The site on dihydrolipoamide acyltransferase from Pseudomonadota posed a mixed chemical problem. A binder had to satisfy the backbone of an exposed strand, cover a nonpolar surface rich in prolines, and accommodate both acidic and basic side chains. All structures and binding changes described here came from computational prediction, not from experiment.

Target sequence: MTQLLEIRLPSMPECWESCGACGDEEVLVAEILISPGDQVQFDDPLITLETDKTTLDIPSPYSGVVVDLHIAVGDPIGEGDLILRLRRG

Starting antibody Fv: VH: EVQLVQSGAEVKKPGASVKVSCKASGYDITFDTIHWVRQAPGQGLEWIGGIFIYFGKAKYRQKFQGRVTMTADTSTSTVYMELSSLRSEDTAVYYCARDPWGWVRPVDSPITSVWGQGTLVTVSS VL: DVQVTQSPSSLSASVGDRVTITCRSSQSLQTYSGINLFSWYLHKPGKAPQLLIYEVSRRASGVPDRFSGSGSGTDFTLTISSLQPEDFATYYCMQEYGGIYTFGQGTKVEIK

The two are predicted to dock like this:
Amino acid sequence: MTQLLEIRLPSMPECWESCGACGDEEVLVAEILISPGDQVQFDDPLITLETDKTTLDIPSPYSGVVVDLHIAVGDPIGEGDLILRLRRG
Amino acid sequence: EVQLVQSGAEVKKPGASVKVSCKASGYDITFDTIHWVRQAPGQGLEWIGGIFIYFGKAKYRQKFQGRVTMTADTSTSTVYMELSSLRSEDTAVYYCARDPWGWVRPVDSPITSVWGQGTLVTVSS
Amino acid sequence: DVQVTQSPSSLSASVGDRVTITCRSSQSLQTYSGINLFSWYLHKPGKAPQLLIYEVSRRASGVPDRFSGSGSGTDFTLTISSLQPEDFATYYCMQEYGGIYTFGQGTKVEIK
Repeated sequence: MTQLLEIRLPSMPECWESCGACGDEEVLVAEILISPGDQVQFDDPLITLETDKTTLDIPSPYSGVVVDLHIAVGDPIGEGDLILRLRRG
Repeated sequence: EVQLVQSGAEVKKPGASVKVSCKASGYDITFDTIHWVRQAPGQGLEWIGGIFIYFGKAKYRQKFQGRVTMTADTSTSTVYMELSSLRSEDTAVYYCARDPWGWVRPVDSPITSVWGQGTLVTVSS
Repeated sequence: DVQVTQSPSSLSASVGDRVTITCRSSQSLQTYSGINLFSWYLHKPGKAPQLLIYEVSRRASGVPDRFSGSGSGTDFTLTISSLQPEDFATYYCMQEYGGIYTFGQGTKVEIK
């Protein structure tokens, strides 16, 4: 049975590491590396985020087909925001 | 069934350390965040910290910074919280819990609450 | 740091009563998309806390529909429309932000 999953932005651990007392840094979607209909594998990068100090890739936690995107390049994004839906498989 | 099972009660003297374990079953913890929350007698719930397992990173409430360490062993599906320099006010029940706002969740399904059963840590002379 | 103030600290009620508990967060913490990671928990002695409401107003799995959550900005409310015997417990609100959980002080709901 094919499971439909929401992929949401997790906590930003790089903020914890880099400043120790991270403030309200704005995180932006810098690049979207996949499109609806694409097959992705576990650990494939889905999007790149940009902070004041660095860029981050957000990997896919499962193999599956990208169903739709809920973000766009240049969007500010916070913990819990929906990135995309993935049909596992 | 998704479960978190914690290690048993501990009795410690002031100045000692305690290490509480939290073993997960029924799912892969790799993309989980596990939080630790305590309740001292007559007090409310107090968040201690959490560990984002995929990145191997932990974040702690400032009052515990320097006294607490959270780690994970994905090969045994176990997370640990170690609290050092214990004081009598650290006497509490300590809980581990899955982050309900995890990286991944089923579409249009209500979140399920998953907490460990709690571990009583008693610090007395 | 986020501060969360919960009221009342306790209340007495009878089975069948409508109960309202409030929390105020020190700052409004909606995401760009309007998500707020604000929740309500039930806690009984000797048991683990139980999630009741998440994202302000969504009921967790298995939670009866007599529990409802509402609010916006900094002000949030848990309502129990008709209190049942199993609902006598301590209730906590919680704001999650930046990976940090901040609990309210708790509201003990006791039998009148």

Binder residues carry H: or L: for the heavy or light chain and are numbered sequentially along each chain; target residues have no prefix. At the start, CDR-H3 paired with the backbone of Leu4, Glu6 and Arg8. The other heavy-chain loops reached Phe42, Asp43 and the stretch from Pro10 to Glu17, while the light chain lay around Glu79 and Asp81. Each candidate was made from the best design so far, called the parent.

## Candidate 1

Together, H:Phe31Pro, L:Leu29Phe and L:Thr31Ser were predicted to be helpful. H:Pro31 rested on Tyr62, whereas the phenylalanine had covered Phe42 and Pro61, and H:Thr30 and H:Tyr54 took over the contact with Phe42. L:Ser31 kept the hydrogen bond to Asp81 and touched Gly78, while L:Phe29, like the leucine, made no steady contact. No single substitution could be credited, and all three passed into the new parent.

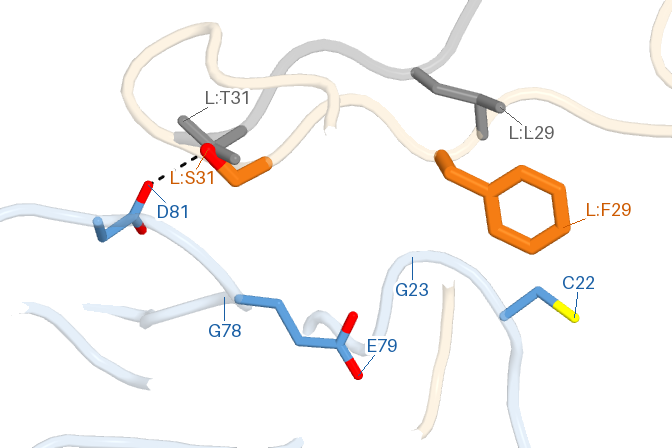
L:Thr31Ser and L:Leu29Phe near Gly78, Glu79 and Asp81, with old side chains gray, new ones orange and target residues blue. Each close-up shows one of several predicted models, with close polar atoms joined by dashes; the text counts only contacts that most of the models share.

## Candidate 2

H:Ser109Gln was predicted to be harmless but brought no gain, so the parent stayed. Neither polar side chain held a contact with the target, which probably explained why extra length mattered little in this part of CDR-H3.

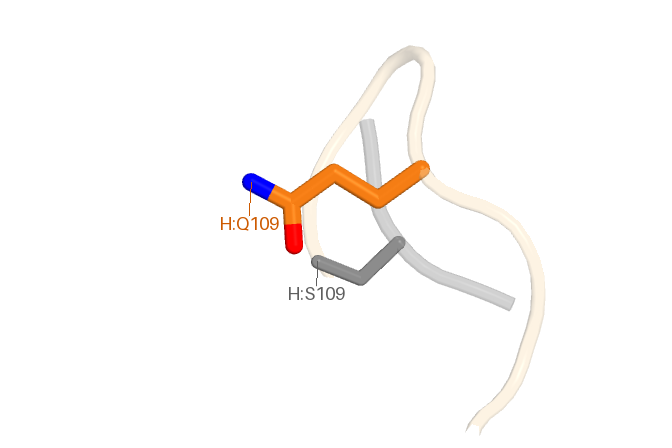
H:Ser109Gln, with no target residue close enough to be drawn.

## Candidate 3

Combining H:Phe55Tyr with H:Arg105Pro was predicted to be very harmful, and both were discarded. The complex could not be modelled with confidence, leaving the new contacts unknown. In the parent, H:Phe55 lay against Met12 and Pro59, and H:Arg105 paired with the Glu6 backbone. Proline lacks an amide hydrogen and could have broken that pairing, although the added tyrosine hydroxyl could not be excluded as a cause.

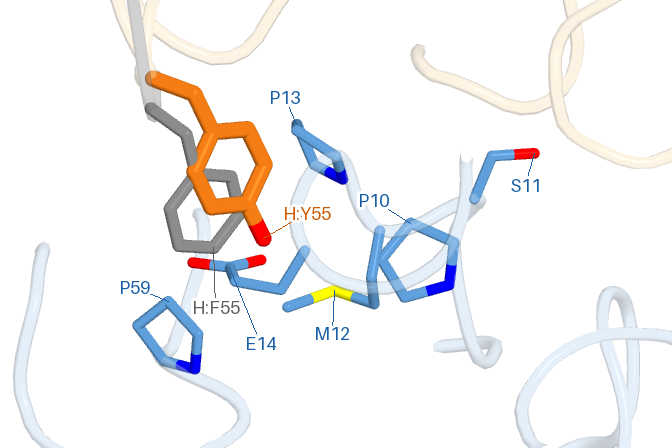
H:Phe55Tyr beside Pro10, Met12, Pro13 and Pro59.

## Candidate 4

H:Trp103Val was rejected on a strongly harmful prediction. The tryptophan had spanned Pro10, Pro59 and Pro61. Valine retained the backbone hydrogen bond with Arg8 but reached only Pro10 among the prolines. Proline rings stack well on aromatic faces, so the loss of the broad indole was the likely cause.

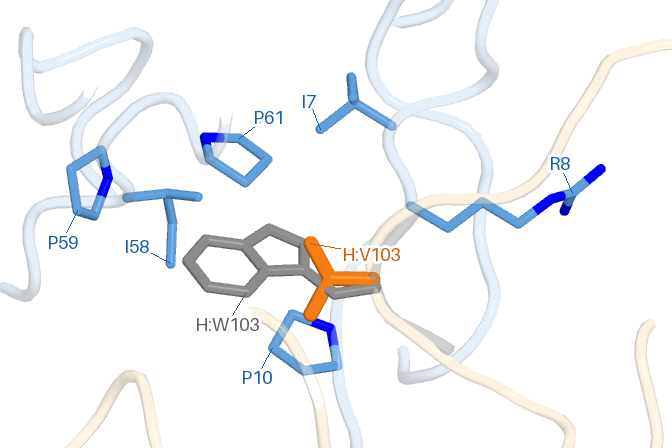
H:Trp103Val among Arg8, Pro10, Pro59 and Pro61.

## Candidate 5

H:Val107Lys was predicted to be harmful and was not kept. Lysine preserved the backbone bond with Leu4 and the packing against Leu4 and Glu6, but it lost Leu5 and brought a positive charge up against Arg85. Repulsion was a plausible cause, perhaps compounded by losing a beta-branched residue suited to strand geometry.

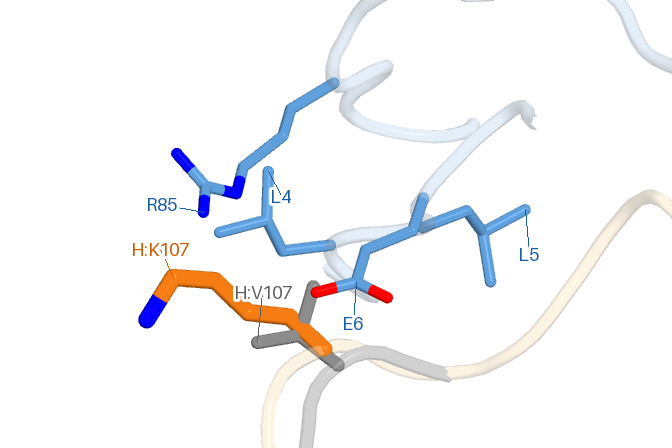
H:Val107Lys beside Leu4, Leu5, Glu6 and Arg85.

## Candidate 6

A harmful effect was predicted for H:Tyr54Arg, and the parent stood. The hydrogen bond to Asp43 became a salt bridge and the Pro59 contact survived, but both this residue and H:Thr30 lost touch with Phe42. An added charge pair apparently did not repay the lost packing against that aromatic ring.

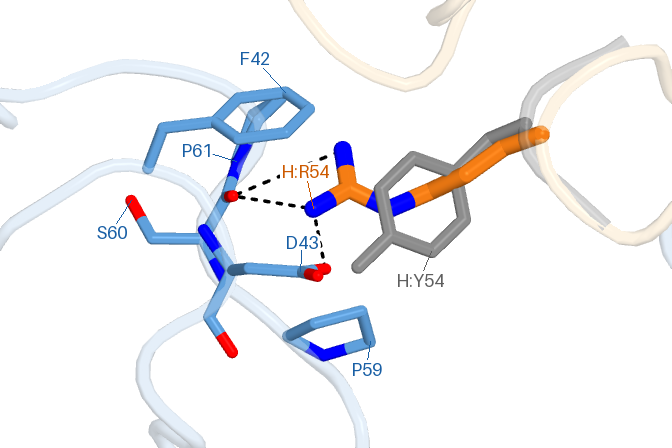
H:Tyr54Arg near Phe42, Asp43 and Pro59.

## Candidate 7

The set of H:Arg105Gly, L:Ser31Leu and L:Gly98Lys was predicted to be very harmful and was dropped. H:Gly105 still paired with Glu6 but had no side chain to lay against Arg8. L:Leu31 touched Glu79 and Gly80 without the hydrogen bond to Asp81. L:Lys98 gained a salt bridge with Asp24, while its loop lost backbone hydrogen bonds to Ser11 and Glu79. Any of these losses could have contributed.

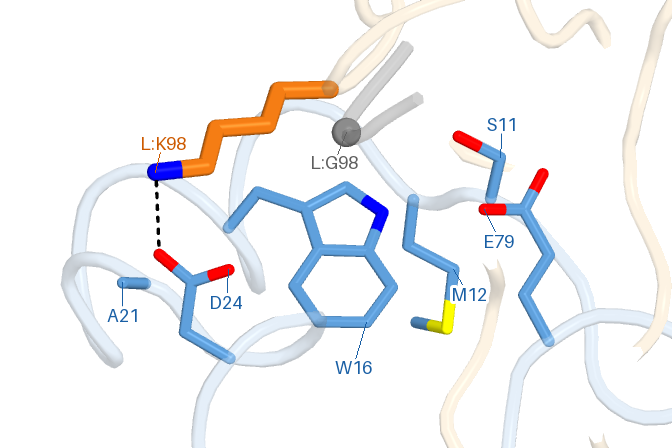
L:Gly98Lys near Ser11, Trp16, Asp24 and Glu79.

## Candidate 8

H:Val104Trp was predicted to be neutral, and valine was retained. The indole kept the contacts with Leu5, Pro61 and Tyr62 but gave up Ile7. This hydrophobic patch seemed to have room for a larger residue without rewarding it.

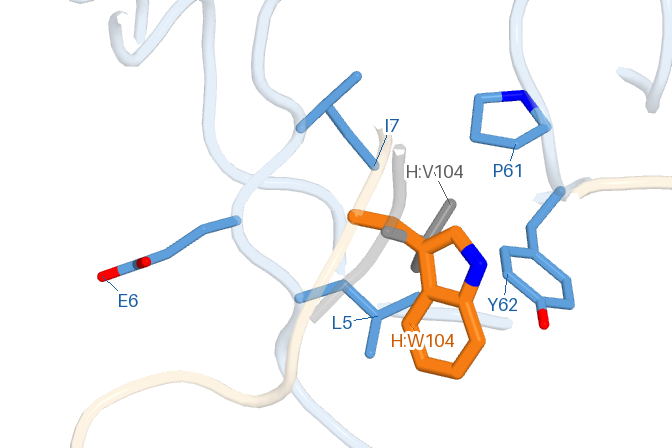
H:Val104Trp beside Leu5, Ile7, Pro61 and Tyr62.

## Candidate 9

As a group, H:Pro31Arg, L:Ile35Asn and L:Glu96Met were predicted to be harmless, but they did not displace the parent. H:Arg31 extended beyond Tyr62 to Phe42 and Pro61, hydrogen bonding to the latter's backbone, while H:Thr30 left Phe42. L:Asn35 and L:Met96 only grazed the target, where their predecessors had rested on Gly80 and Ser11. Gains and losses may have cancelled.

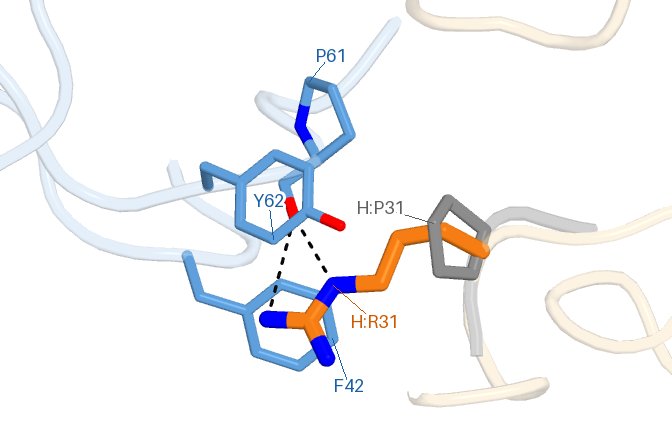
H:Pro31Arg beside Phe42, Pro61 and Tyr62.

## Candidate 10

L:Tyr97His left predicted binding about unchanged and was not adopted. Tyrosine had lain against Cys22 and Glu79, whereas histidine formed hydrogen bonds to Glu79 and the Gly23 backbone. Because such bonds replace ones made with water, the exchange may have yielded little.

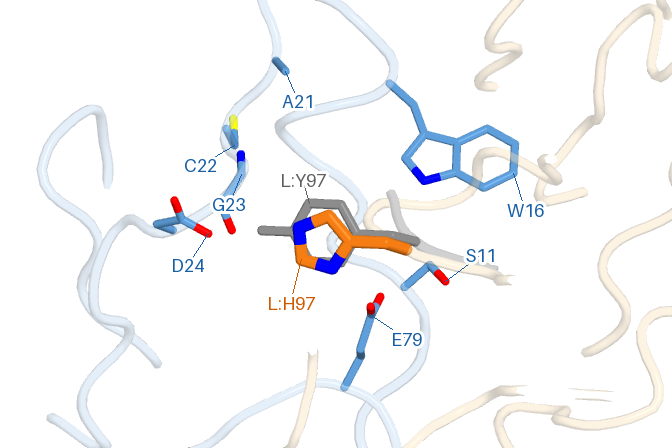
L:Tyr97His near Cys22, Gly23, Asp24 and Glu79.

## Candidate 11

The prediction for H:Lys59His was neutral, leaving the parent in place. Both side chains touched Pro13, suggesting that this contact did not depend on lysine's charge or reach.

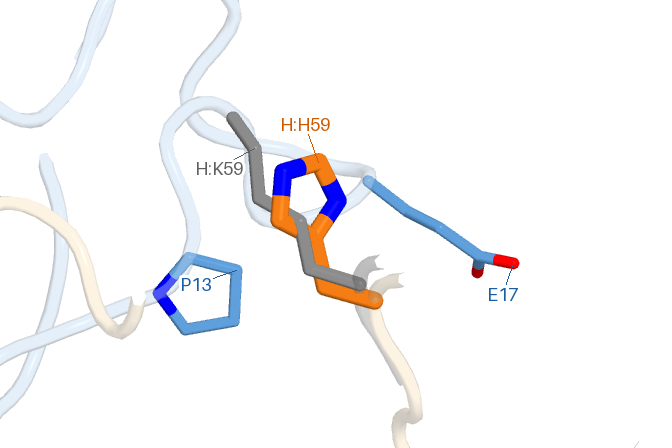
H:Lys59His beside Pro13 and Glu17.

## Candidate 12

H:Ile111Val with L:Glu96Lys was predicted to be helpful, and this candidate became the parent. L:Glu96 had touched Ser11 and, in some earlier models, sat near the like charge of Glu79. Lysine instead formed a salt bridge with Glu79, although L:Gly98 lost its hydrogen bond to that residue and the acidic H:Asp99 lay close by. Neither H:Ile111 nor H:Val111 made a steady target contact, so the charge reversal was the likelier contributor, but it was not tested alone.

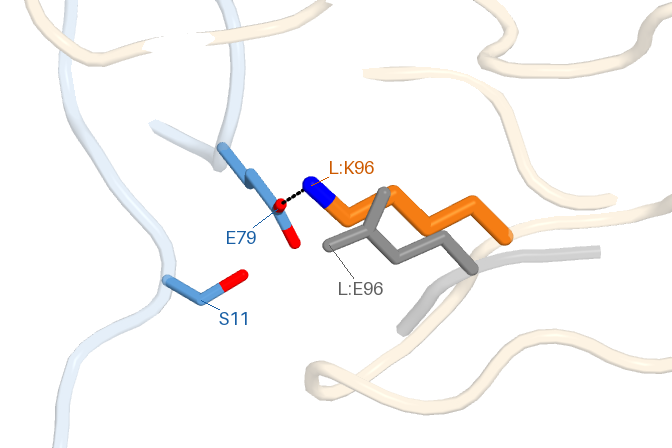
L:Glu96Lys near Ser11 and Glu79.

## Candidate 13

L:Tyr97Arg was predicted to be harmless, with no advantage to carry forward. In this parent the tyrosine only brushed Asp24, whereas arginine formed a salt bridge with it and touched Gly23. The cost of desolvating and ordering a long charged side chain may have offset those contacts.

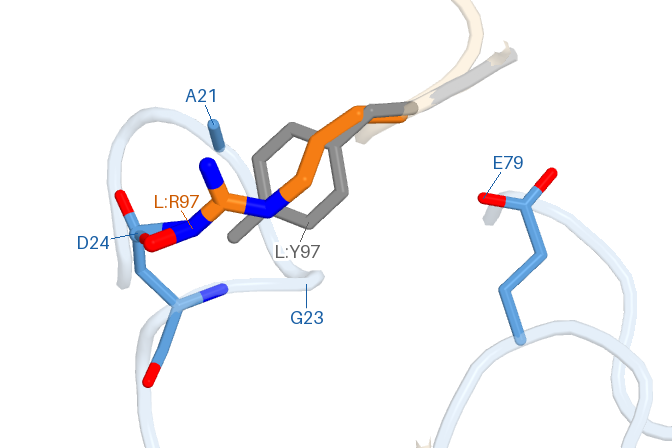
L:Tyr97Arg beside Gly23, Asp24 and Glu79.

## Candidate 14

H:Pro31Val made no appreciable difference to the prediction, so proline stayed. The contact shifted from Tyr62 to Pro61, and H:Thr30 lost Phe42. The proline ring itself therefore appeared dispensable at this position.

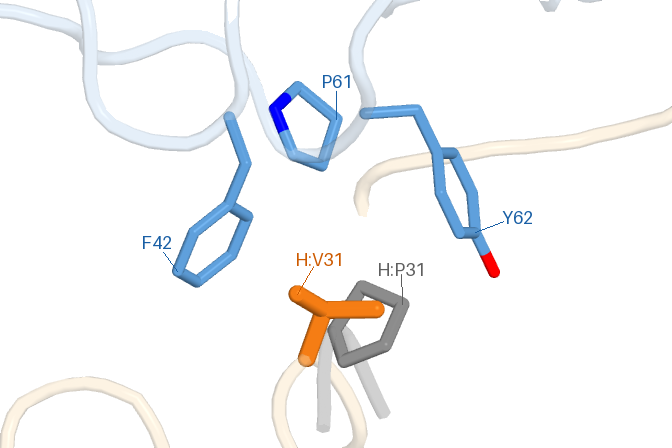
H:Pro31Val near Phe42, Pro61 and Tyr62.

## Candidate 15

H:Gly102Glu and L:Ile35Tyr were jointly predicted to be harmful and were set aside. L:Tyr35 turned glancing contacts into a hydrogen bond to Arg8 and packing against Gly80 and Asp81. H:Glu102 held no contact, where glycine had skimmed Arg8. The contacts did not explain the decline; one possibility was that CDR-H3 needed glycine's conformational freedom.

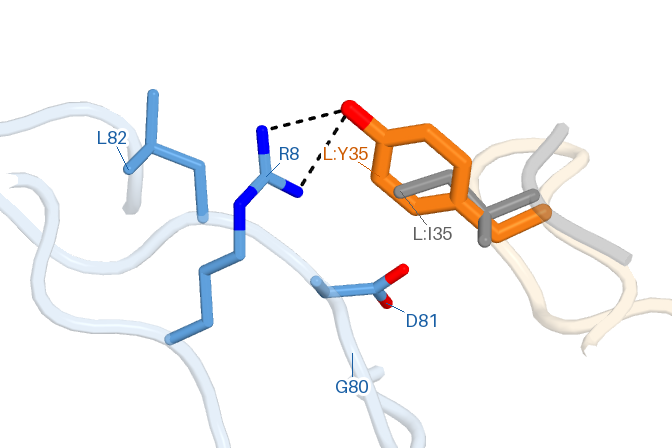
L:Ile35Tyr beside Arg8, Gly80 and Asp81.

## Candidate 16

Predicted to be neutral, H:Val104Phe was not taken up. Phenylalanine stayed on Pro61 and Tyr62 but lost Leu5 and Ile7, while its neighbours in the loop gained polar contacts with Pro59 and Glu6. As with tryptophan, an aromatic ring seemed to offer nothing over the compact valine.

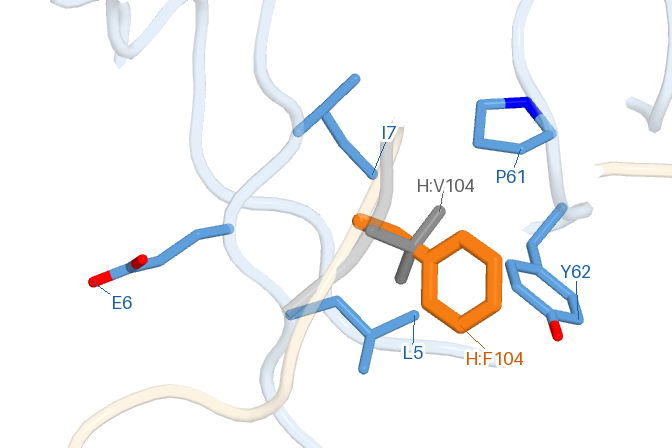
H:Val104Phe among Leu5, Ile7, Pro61 and Tyr62.

## Candidate 17

The combination of H:Pro106Ser, H:Val107Thr and L:Ile35Leu was predicted to be harmless but no better, and the parent remained. H:Ser106 was as marginal to the interface as the proline, and L:Leu35 settled against Gly80. H:Thr107 kept the backbone pairing with Leu4 and added a hydrogen bond there, but lost Leu5 and Arg85. Since lysine at this position had also lost Leu5, its penalty more probably arose from charge or shape.

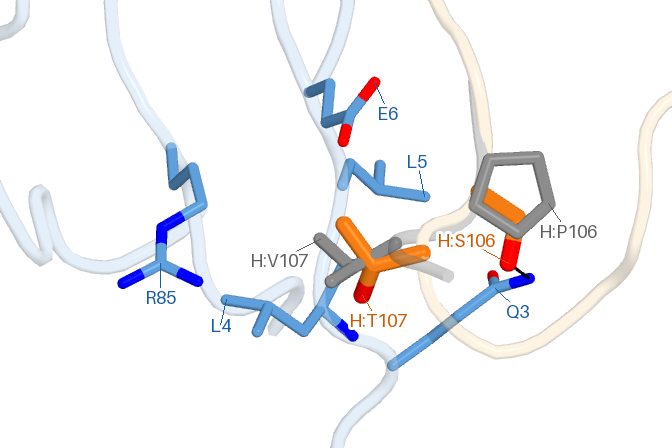
H:Val107Thr and H:Pro106Ser near Gln3, Leu4, Leu5, Glu6 and Arg85.

## Candidate 18

H:Arg105Leu was predicted to be helpful and was kept. Leucine preserved the backbone bond with Glu6 and the packing against Arg8, without placing a positive charge beside that arginine. Relief of this repulsion was the likely benefit. Arg8 also gained a salt bridge with L:Glu55, though it now lay near L:Arg58. At Glu79, the L:Gly98 hydrogen bond returned and the L:Lys96 salt bridge disappeared.

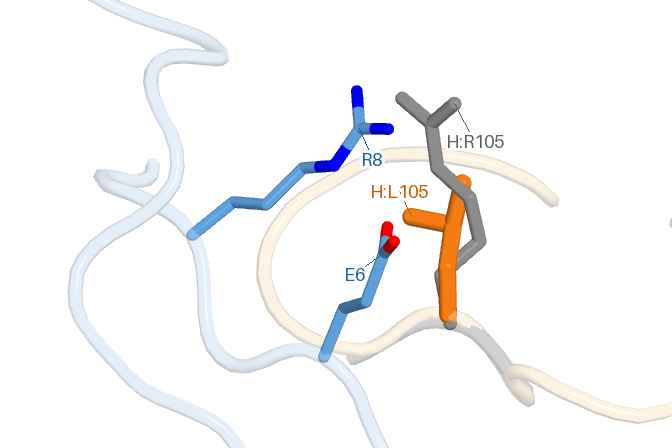
H:Arg105Leu beside Glu6 and Arg8.

## The final design and the target's preferences

Candidate 18 was the best design overall and was predicted to bind far better than the start, with a confidently modelled interface. It carried H:Phe31Pro, H:Arg105Leu, H:Ile111Val, L:Leu29Phe, L:Thr31Ser and L:Glu96Lys.

Final sequence: VH: EVQLVQSGAEVKKPGASVKVSCKASGYDITPDTIHWVRQAPGQGLEWIGGIFIYFGKAKYRQKFQGRVTMTADTSTSTVYMELSSLRSEDTAVYYCARDPWGWVLPVDSPVTSVWGQGTLVTVSS VL: DVQVTQSPSSLSASVGDRVTITCRSSQSFQSYSGINLFSWYLHKPGKAPQLLIYEVSRRASGVPDRFSGSGSGTDFTLTISSLQPEDFATYYCMQKYGGIYTFGQGTKVEIK

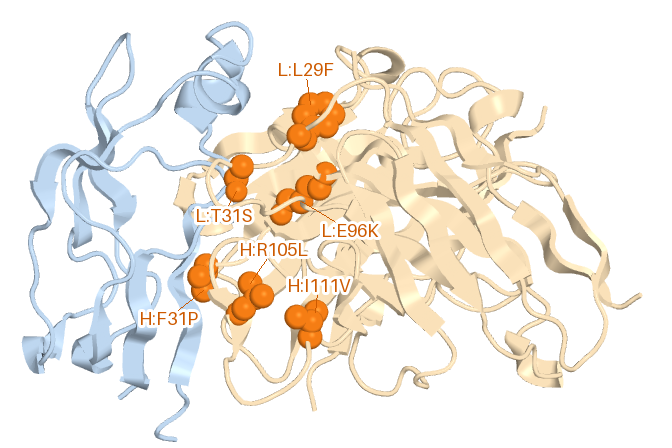
The final complex, with the target pale blue, the binder pale orange and side chains that differ from the start as orange spheres.

The predictions favored a CDR-H3 that paired with the backbone of Leu4, Glu6 and Arg8 and presented uncharged side chains along that strand. This meant a broad aromatic at H:103 over the prolines, a hydrophobic residue at H:104, where valine sufficed, an aliphatic chain at H:105 against Arg8, and a small beta-branched residue at H:107. Tyrosine suited H:54, where it served both Phe42 and Asp43.

In the light chain, the favored designs had a small hydroxyl residue at L:31 for Asp81, glycines at L:98 and L:99 for backbone bonds to Glu79 and Ser11, and lysine rather than glutamate at L:96. These preferences were less certain, resting on grouped substitutions or on contacts alone. H:31, H:59, H:109 and L:97 tolerated variation.

The predictions argued against positive charge at H:105 or H:107, beside the target's arginines, and against giving up aromatic packing at H:54 or H:103. More tentatively, they disfavored proline or glycine at H:105 and the pairing of H:Glu102 with L:Tyr35. A new salt bridge was not enough by itself, and the favored designs eased charge conflicts while keeping the strand pairing and central nonpolar packing intact.